# A nanobody against a RelE/StbE family toxin

## The starting design

The starting design is a 120-residue nanobody modelled against a bacterial mRNA interferase, a RelE/StbE family toxin from a type II toxin-antitoxin system.

Starting nanobody: QVQLVESGGGLVQAGGSLRLSCAASGFTFNILLMGWYRQAPGKQRELVAAIMDDGSTVYADFVEGRFTISRGNAKNTVYLQMNSLSVEDTAVYYCATFVDYGGGGGSRYWGQGTQVTVSS

Target: MILSGTLSAVIKYKIFLSRSSEKALKKIPKHDLRRVLAKLESLKIDPFPDGCKKLEGEAHAFRVRVGVYRIIYDVIGTNLIIFVLKIAHRKEVYR

Here is the predicted structure of the unmutated complex.
Amino acid sequence: MILSGTLSAVIKYKIFLSRSSEKALKKIPKHDLRRVLAKLESLKIDPFPDGCKKLEGEAHAFRVRVGVYRIIYDVIGTNLIIFVLKIAHRKEVYR
Amino acid sequence: QVQLVESGGGLVQAGGSLRLSCAASGFTFNILLMGWYRQAPGKQRELVAAIMDDGSTVYADFVEGRFTISRGNAKNTVYLQMNSLSVEDTAVYYCATFVDYGGGGGSRYWGQGTQVTVSS
Repeated sequence: MILSGTLSAVIKYKIFLSRSSEKALKKIPKHDLRRVLAKLESLKIDPFPDGCKKLEGEAHAFRVRVGVYRIIYDVIGTNLIIFVLKIAHRKEVYR
Repeated sequence: QVQLVESGGGLVQAGGSLRLSCAASGFTFNILLMGWYRQAPGKQRELVAAIMDDGSTVYADFVEGRFTISRGNAKNTVYLQMNSLSVEDTAVYYCATFVDYGGGGGSRYWGQGTQVTVSS
């Protein structure tokens, strides 16, 4: 962003993964894993990317698609925290 | 069917302590996250503390070591020990859970809240 000689502070969220999400990452094939990890990193800067969907009935919970996977995450804007609650193959995602 | 019942709120003098309890019932699914949020009049509901399904904990910065979240013997109960309370802690405190439905779905459930009032 920033090479006109001035750096701007970037607001960045802290991400915490559920046990379910950590286990899911270990089972994702290498090619897809790279894309999922890249998406997770991008959420730290932009928790509401194009294509994110709010979970029905939830004020803070969202999903995004990465290939055949979906990431279910909870955004706590007042605390700058994201909880990654679940990472699942899209055929297993329900809501 | 899913119910969260908070208890332990009340009136306390500054510097005092309270212990909040939350019991969850009616669940047939795994609980991924349990936690406490608070909302003062005119303010947004904000996270106070959370405990994840692996036992790890997260605290809001304003807690500054004064509160401790813990899980009861049954995984459906969570506690918030609140010490060194100040008037800025006055709020309605809500228990919340995030429940995994399986198949990648999930939803958050809220309790009705318990009032904590800290007087100077």

Residues are numbered sequentially along each chain, without an antibody numbering scheme. Every structure and outcome here comes from computation, and none from an assay.

The nanobody lies across the target's strands, using its framework and all three binding loops (CDR1 to CDR3). Its Leu33, Leu47, Ala50, Met52 and Val58 surround target Phe83, while its Leu32, Leu33 and Phe98 meet target Leu85. In CDR2, Asp53 and Asp54 rest against target Arg19, in a helix. In CDR3, Asp100 forms a salt bridge with target Lys86, and Arg108 pairs with target Glu58 and Asp74.

Each candidate adds replacements to the incumbent, the best nanobody so far, and is compared with it.

## The loops against the strands and helix

If we introduce F98W and Y101R, should we expect the binder to improve?

Result: Yes, improvement is expected, and this candidate becomes the incumbent. In CDR3, Phe98 touches target Ala61, Ile72 and Leu85. The larger tryptophan gives up Ile72 but reaches target Leu55 and Glu58, while binder Leu33 leaves target Leu85. Neither residue at binder position 101 has a steady partner, so the broader ring is the likelier cause, though it is not tested alone.

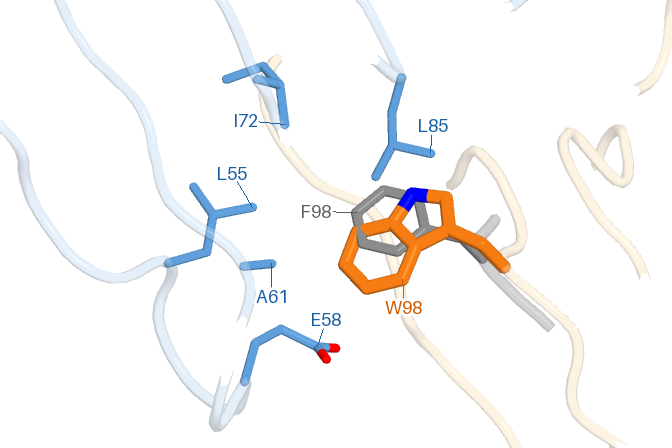
F98W among target Leu55, Glu58, Ala61, Ile72 and Leu85, with the old side chain gray, the new one orange and target residues blue. Here and below, any dashes link polar atoms that lie close in one sampled model; the description keeps to bonds found in a majority of the models.

Do M52L, W98R and G103W together improve, impair or maintain binding?

Result: They likely impair predicted binding. Arg98 gains a salt bridge to target Asp74 and hydrogen bonds to the target backbone, but loses the ring's contacts with target Leu55, Glu58 and Ala61. Leu52 trades target Ser18 for Phe16, and Trp103 settles against target Arg70 and Val93. These new contacts may not repay the lost aromatic packing.

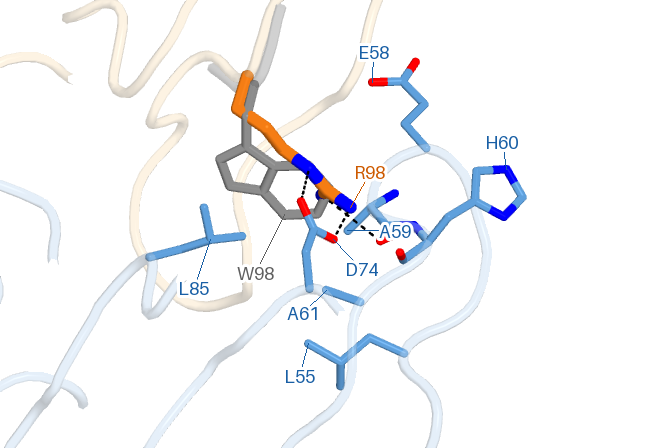
W98R beside target Leu55, Glu58, Ala61 and Asp74.

Claim: the candidate with D54N, G106L and S107T binds better than the incumbent. Agree or disagree?

Result: Agree; it is predicted to bind far better and becomes the incumbent. Binder Asp54 sits near target Glu22, another negative charge. Neutral Asn54 instead hydrogen bonds to that glutamate and to the backbone of target Leu17. In CDR3, Leu106 covers hydrophobic target Ile72 and Leu85, whereas glycine only grazes target Glu58. Thr107 has no steady partner, and binder Trp98 gains a hydrogen bond to target Asp74. Relieved repulsion and added burial plausibly both contribute.

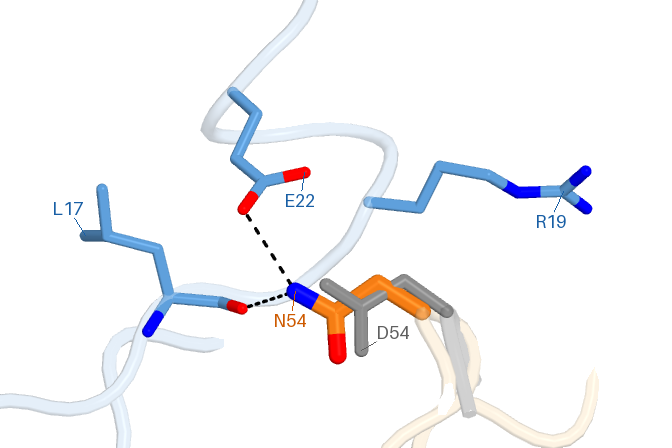
D54N beside target Leu17, Arg19 and Glu22.

## CDR3 and the target's Asp74, Leu85 and Lys86

If the incumbent acquires D100R, L106F and R108Q, which way does binding move?

Result: Downward, the prediction says. Arg100 loses aspartate's salt bridge with target Lys86, whose charge it now shares, and neutral Gln108 loses the bridge to target Asp74. Phe106 keeps leucine's partners and adds target Lys86, so the missing charge pairs are the more evident explanation.

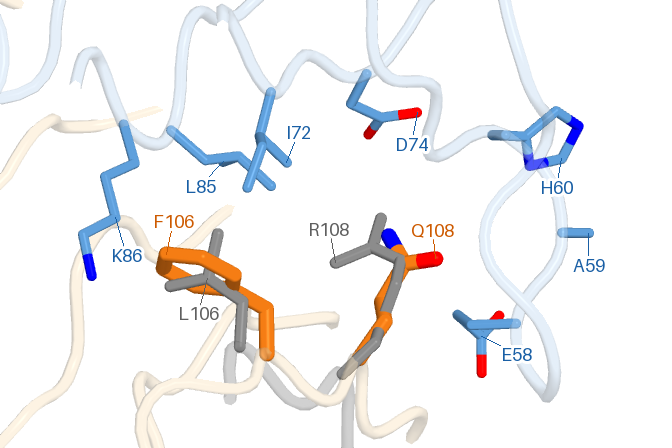
L106F and R108Q near target Glu58, Ile72, Asp74, Leu85 and Lys86.

Should we expect D53Q, W98R and D100W to improve the binder?

Result: No, expect a large decline. Gln53 loses aspartate's hydrogen bond to the backbone of target Arg19, and neighbouring binder Asn54 loses much of its hold. Arg98 pairs with target Glu58 and Asp74 but leaves Ala61. Trp100 lies against target Ile72 and Lys86 and bonds to the Arg95 backbone, at the cost of a salt bridge. Disturbing both loops probably outweighs the gains.

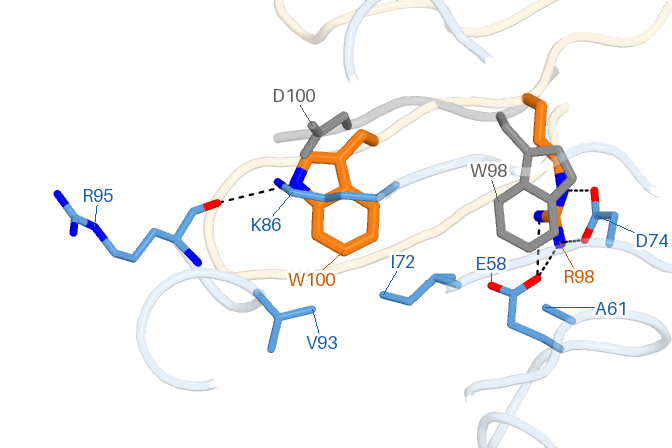
W98R and D100W among target Glu58, Ile72, Asp74, Lys86 and Arg95.

Is binding improved, impaired or maintained by R101D and L106R?

Result: It is greatly impaired in the prediction. Arg106 abandons target Ile72 and Leu85 and finds no steady substitute, consistent with a charged side chain being unsuited to that hydrophobic patch. Binder position 101 has no stable contact either way, though its charge reversal could also matter.

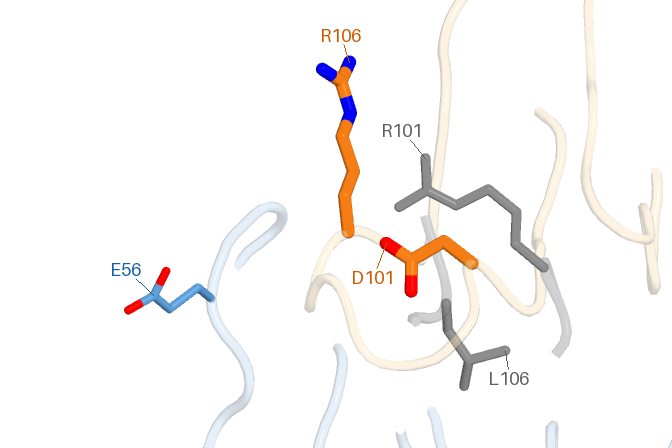
L106R and R101D with target Glu56, the old binder laid onto the new pose.

Claim: D53G with L106K makes a better binder than the incumbent. Agree or disagree?

Result: Disagree; predicted binding is far worse. The candidate cannot be placed reliably, so its contacts are unknown. Glycine removes the side chain that meets target Ser18 and Arg19, and lysine puts a charge where leucine covers target Ile72 and Leu85. Either could be costly.

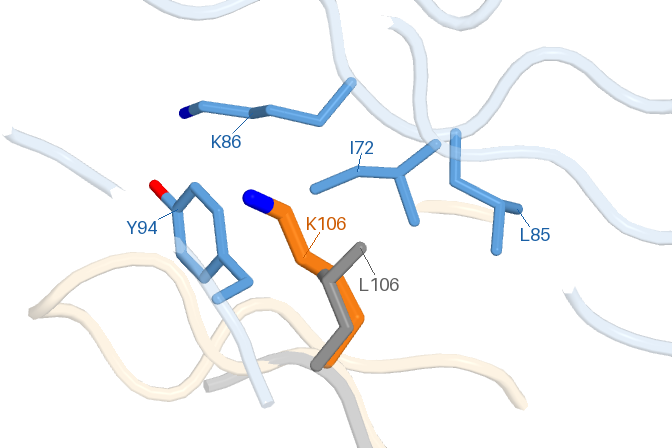
L106K laid onto the earlier design's pose, near target Ile72, Leu85, Lys86 and Tyr94.

Suppose the incumbent acquires W98Y and G104N. Where does binding go?

Result: Probably nowhere; the prediction stays flat and the incumbent remains. Tyr98 preserves the hydrogen bond to target Asp74 and the contact with Leu85, suggesting that another polar aromatic can serve. Asn104 adds a hydrogen bond to target Arg70. Meanwhile, binder Leu106 shifts from target Ile72 and Leu85 to Ala59, and binder Arg108 loses its salt bridge. Gains and losses across CDR3 apparently balance.

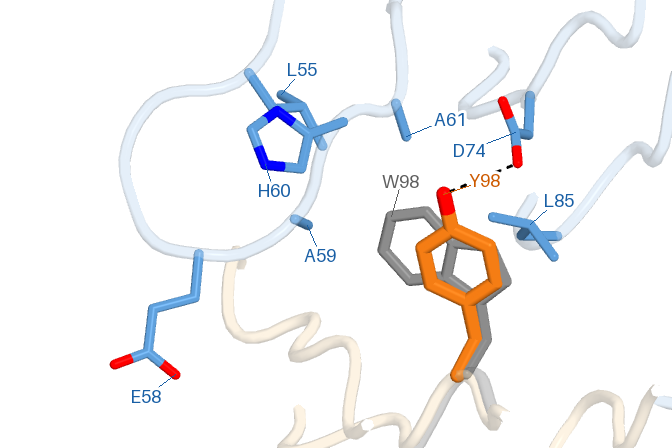
W98Y beside target Glu58, Ala61, Asp74 and Leu85.

## CDR2 and the helix at target Arg19

If we introduce M52L, D53Y and G105R, should the binder improve?

Result: No, expect a decline. Met52 fits against target Leu17, Ser18 and Phe83, whereas the shorter, branched leucine only brushes that area here. Tyr53 still touches target Arg19 but loses the backbone hydrogen bond, and binder Asn54 loses its bond to target Leu17. Arg105 merely skims target Tyr94. A loosened CDR2 is the likely cause.

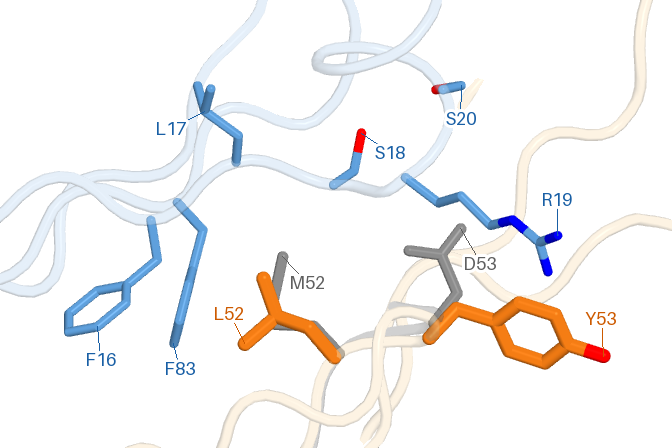
M52L and D53Y near target Phe16, Leu17, Ser18, Arg19 and Phe83.

What is your estimate for D53W, W98R and R108K: improved, impaired or maintained binding?

Result: Severely impaired, as modelled. Trp53 stays against target Ser18 and Arg19, but binder positions 53 and 54 both lose their hydrogen bonds to the target backbone. Arg98 forms a salt bridge with target Asp74, while Lys108 scarcely reaches that residue. The charge pair thus changes hands, apparently leaving little to offset the lost ring and weakened CDR2.

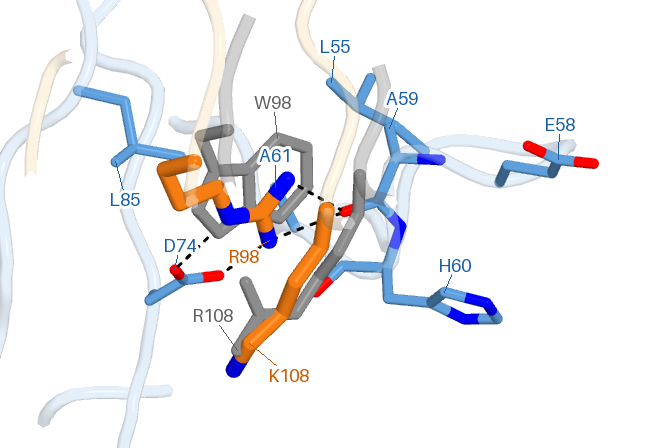
W98R and R108K near target Glu58, Ala59, His60, Asp74 and Leu85.

Claim: the candidate carrying D53K, N54Y and D100Y beats the incumbent. Agree or disagree?

Result: Disagree; it is expected to bind far worse. No dependable arrangement emerges, so new contacts cannot explain the result. The replacements remove both small polar side chains that bond to the target around Leu17, Arg19 and Glu22, along with the acid that pairs with target Lys86.

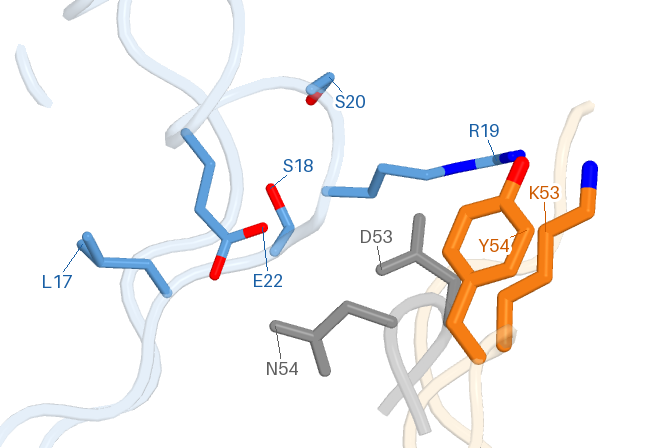
N54Y and D53K laid onto the earlier design's pose, beside target Leu17, Ser18, Arg19 and Glu22.

## The strand surface and nearby charges

If the incumbent takes on A50F and W98H, in which direction does binding move?

Result: Most likely downward, by the computation. Phe50 touches target Phe83, as alanine already does, and gains no further partner. His98 keeps the hydrogen bond to target Asp74 but loses target Glu58 and Ala61. Tyrosine loses those too in a candidate that holds level, so the contacts do not settle whether histidine or the bulk at binder position 50 is responsible.

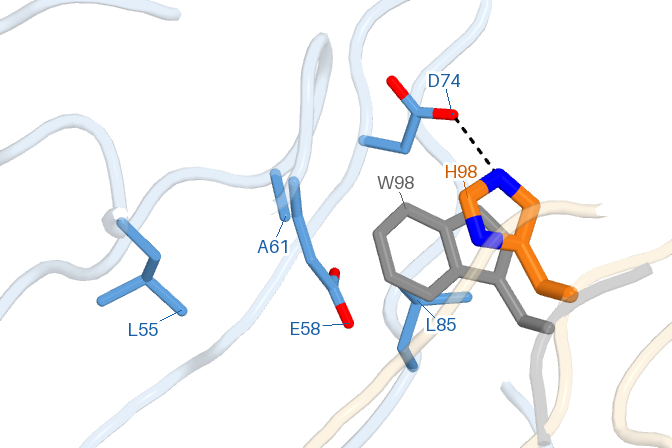
W98H beside target Glu58, Ala61, Asp74 and Leu85.

Should N54D with D100R be expected to improve the binder?

Result: No, a decline is expected. Asp54 brings a negative charge back beside target Glu22 and gives up asparagine's hydrogen bonds. Arg100 again loses the salt bridge with target Lys86. Each replacement matches the charge of its former partner, so both probably contribute, despite some added framework contacts.

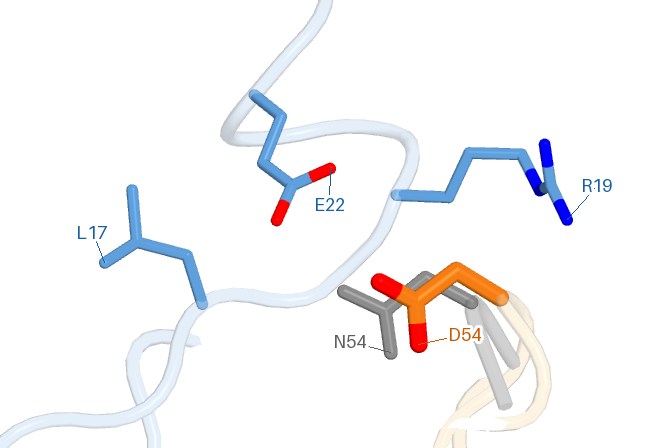
N54D beside target Leu17, Arg19 and Glu22.

Do L33I and D100E improve, impair or maintain binding?

Result: They likely maintain predicted binding, and neither is carried forward. In CDR1, Ile33 keeps target Phe83 and adds Leu85. Glu100 is longer than aspartate but still pairs with target Lys86. Both positions seem to tolerate a change of shape that preserves their chemistry.

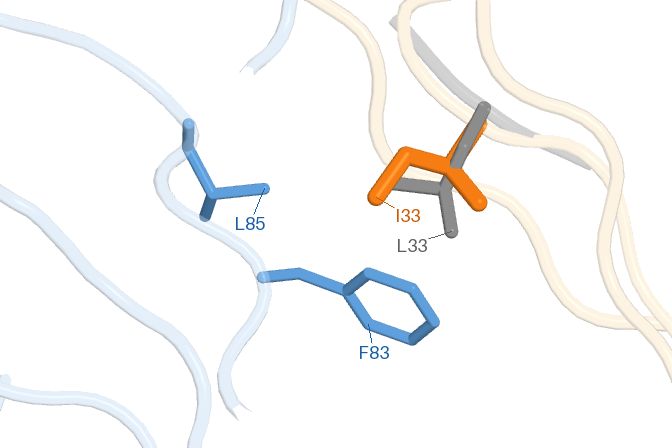
L33I beside target Phe83 and Leu85.

Claim: M52A with W98A gives a better binder than the incumbent. Agree or disagree?

Result: Disagree; computed binding is far worse. Ala52 retains target Phe83 but falls short of Leu17 and Ser18. Ala98 loses tryptophan's broad packing and its hydrogen bond to target Asp74, leaving only a faint touch on target Leu85. Methyl groups probably leave too much space unfilled, even though binder Leu33 and Arg108 pick up contacts.

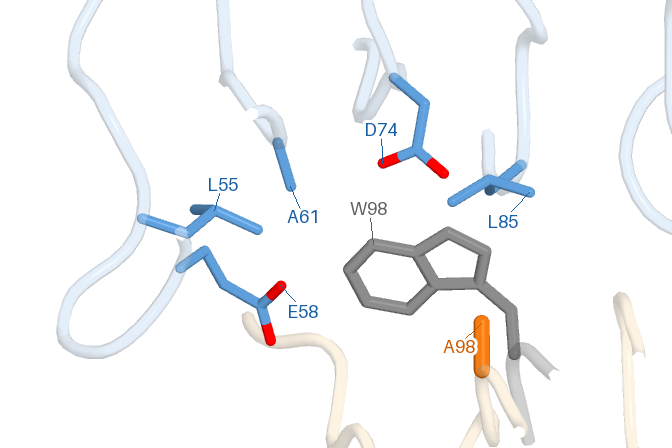
W98A among target Leu55, Glu58, Ala61, Asp74 and Leu85.

## CDR1 and its neighbouring loops

Suppose the incumbent acquires L32F and D100F. Which way does binding move?

Result: Sharply downward, in the prediction. Phe32 meets target Leu85, as leucine does. Phe100 rests against target Lys86 but cannot form a salt bridge, and binder Leu106 slips off target Ile72. Packing seems a poor substitute for the charge pair, although the larger residue in CDR1 may share the blame.

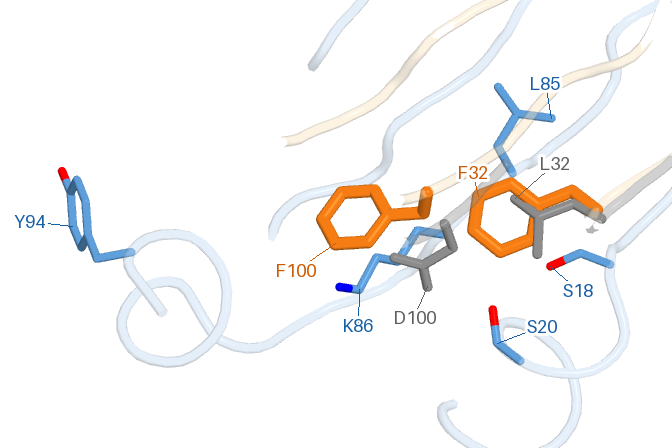
L32F and D100F near target Ser18, Ser20, Leu85, Lys86 and Tyr94.

If we introduce L33V, D53L and L106N, should we expect improvement?

Result: No, expect a steep decline. The modelled placement is too uncertain to read contacts from. Judging from the incumbent, valine shortens a side chain that touches target Phe83, Leu53 cannot supply aspartate's hydrogen bond, and Asn106 offers a polar amide to hydrophobic target Ile72 and Leu85.

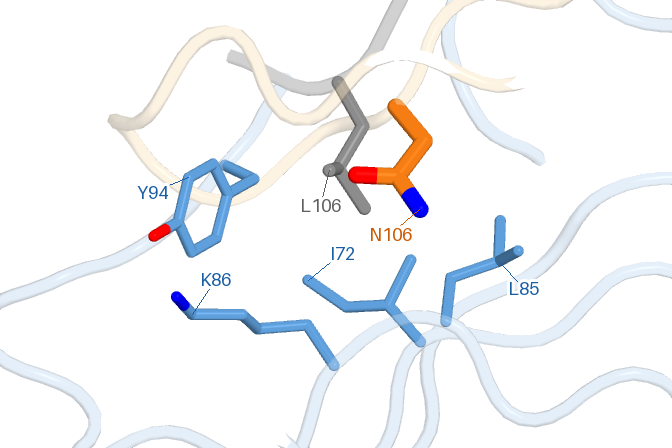
L106N laid onto the earlier design's pose, near target Ile72, Leu85, Lys86 and Tyr94.

Is binding improved, impaired or maintained by L32Y, D53R and L106F?

Result: It is predicted to be greatly impaired, with no trustworthy placement to show why. Rings replace the binder leucines that touch target Leu85, and Arg53 brings a positive charge to a position beside target Arg19. Crowding and repulsion are both plausible.

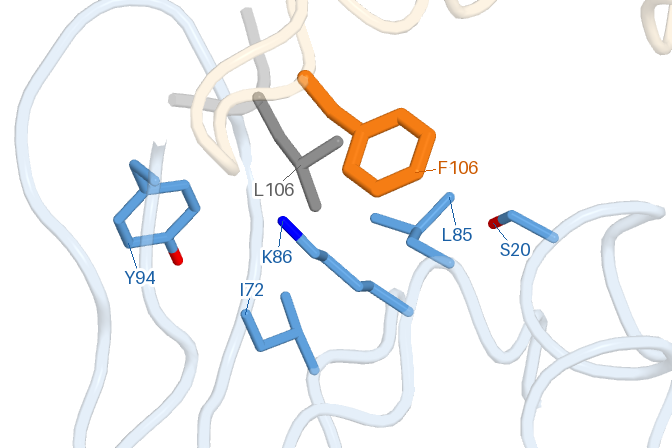
L106F with target Ser20, Ile72, Leu85, Lys86 and Tyr94.

## The whole interface

The best design is the third candidate, which carries D54N, F98W, Y101R, G106L and S107T relative to the start. It is predicted to bind far better than the starting design, and its interface is modelled with confidence.

Final nanobody: QVQLVESGGGLVQAGGSLRLSCAASGFTFNILLMGWYRQAPGKQRELVAAIMDNGSTVYADFVEGRFTISRGNAKNTVYLQMNSLSVEDTAVYYCATWVDRGGGGLTRYWGQGTQVTVSS

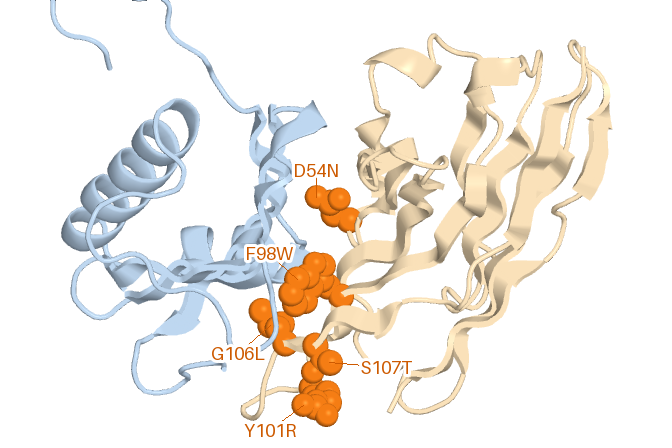
The final complex, with the target pale blue, the binder pale orange and side chains that differ from the start as orange spheres.

Because every candidate combines replacements, the preferences of single positions are inferences. Over the target's strands, the predictions favor hydrophobic cover: binder Leu33, Ala50, Met52 and Val58 around target Phe83, binder Leu32 on target Leu85, and binder Leu106 on target Ile72 and Leu85. At binder position 98 they favor a large aromatic that can hydrogen bond to target Asp74, either tryptophan or possibly tyrosine.

Around that core, they favor matched polar groups. Binder Asp53 bonds to the backbone of target Arg19, and every candidate that replaces it fares worse. Neutral Asn54 suits target Glu22, and either acid at binder position 100 suits target Lys86. Binder Arg108 pairs with target Asp74, although one candidate loses that bridge and holds level. Binder positions 101 and 107 make no steady contact in the final design.

The predictions therefore favor avoiding an acid at binder position 54, arginine or alanine at 98, basic or aromatic residues at 100, and charged or polar ones at 106, while leaving the binder's Met52 and Asp53 in place.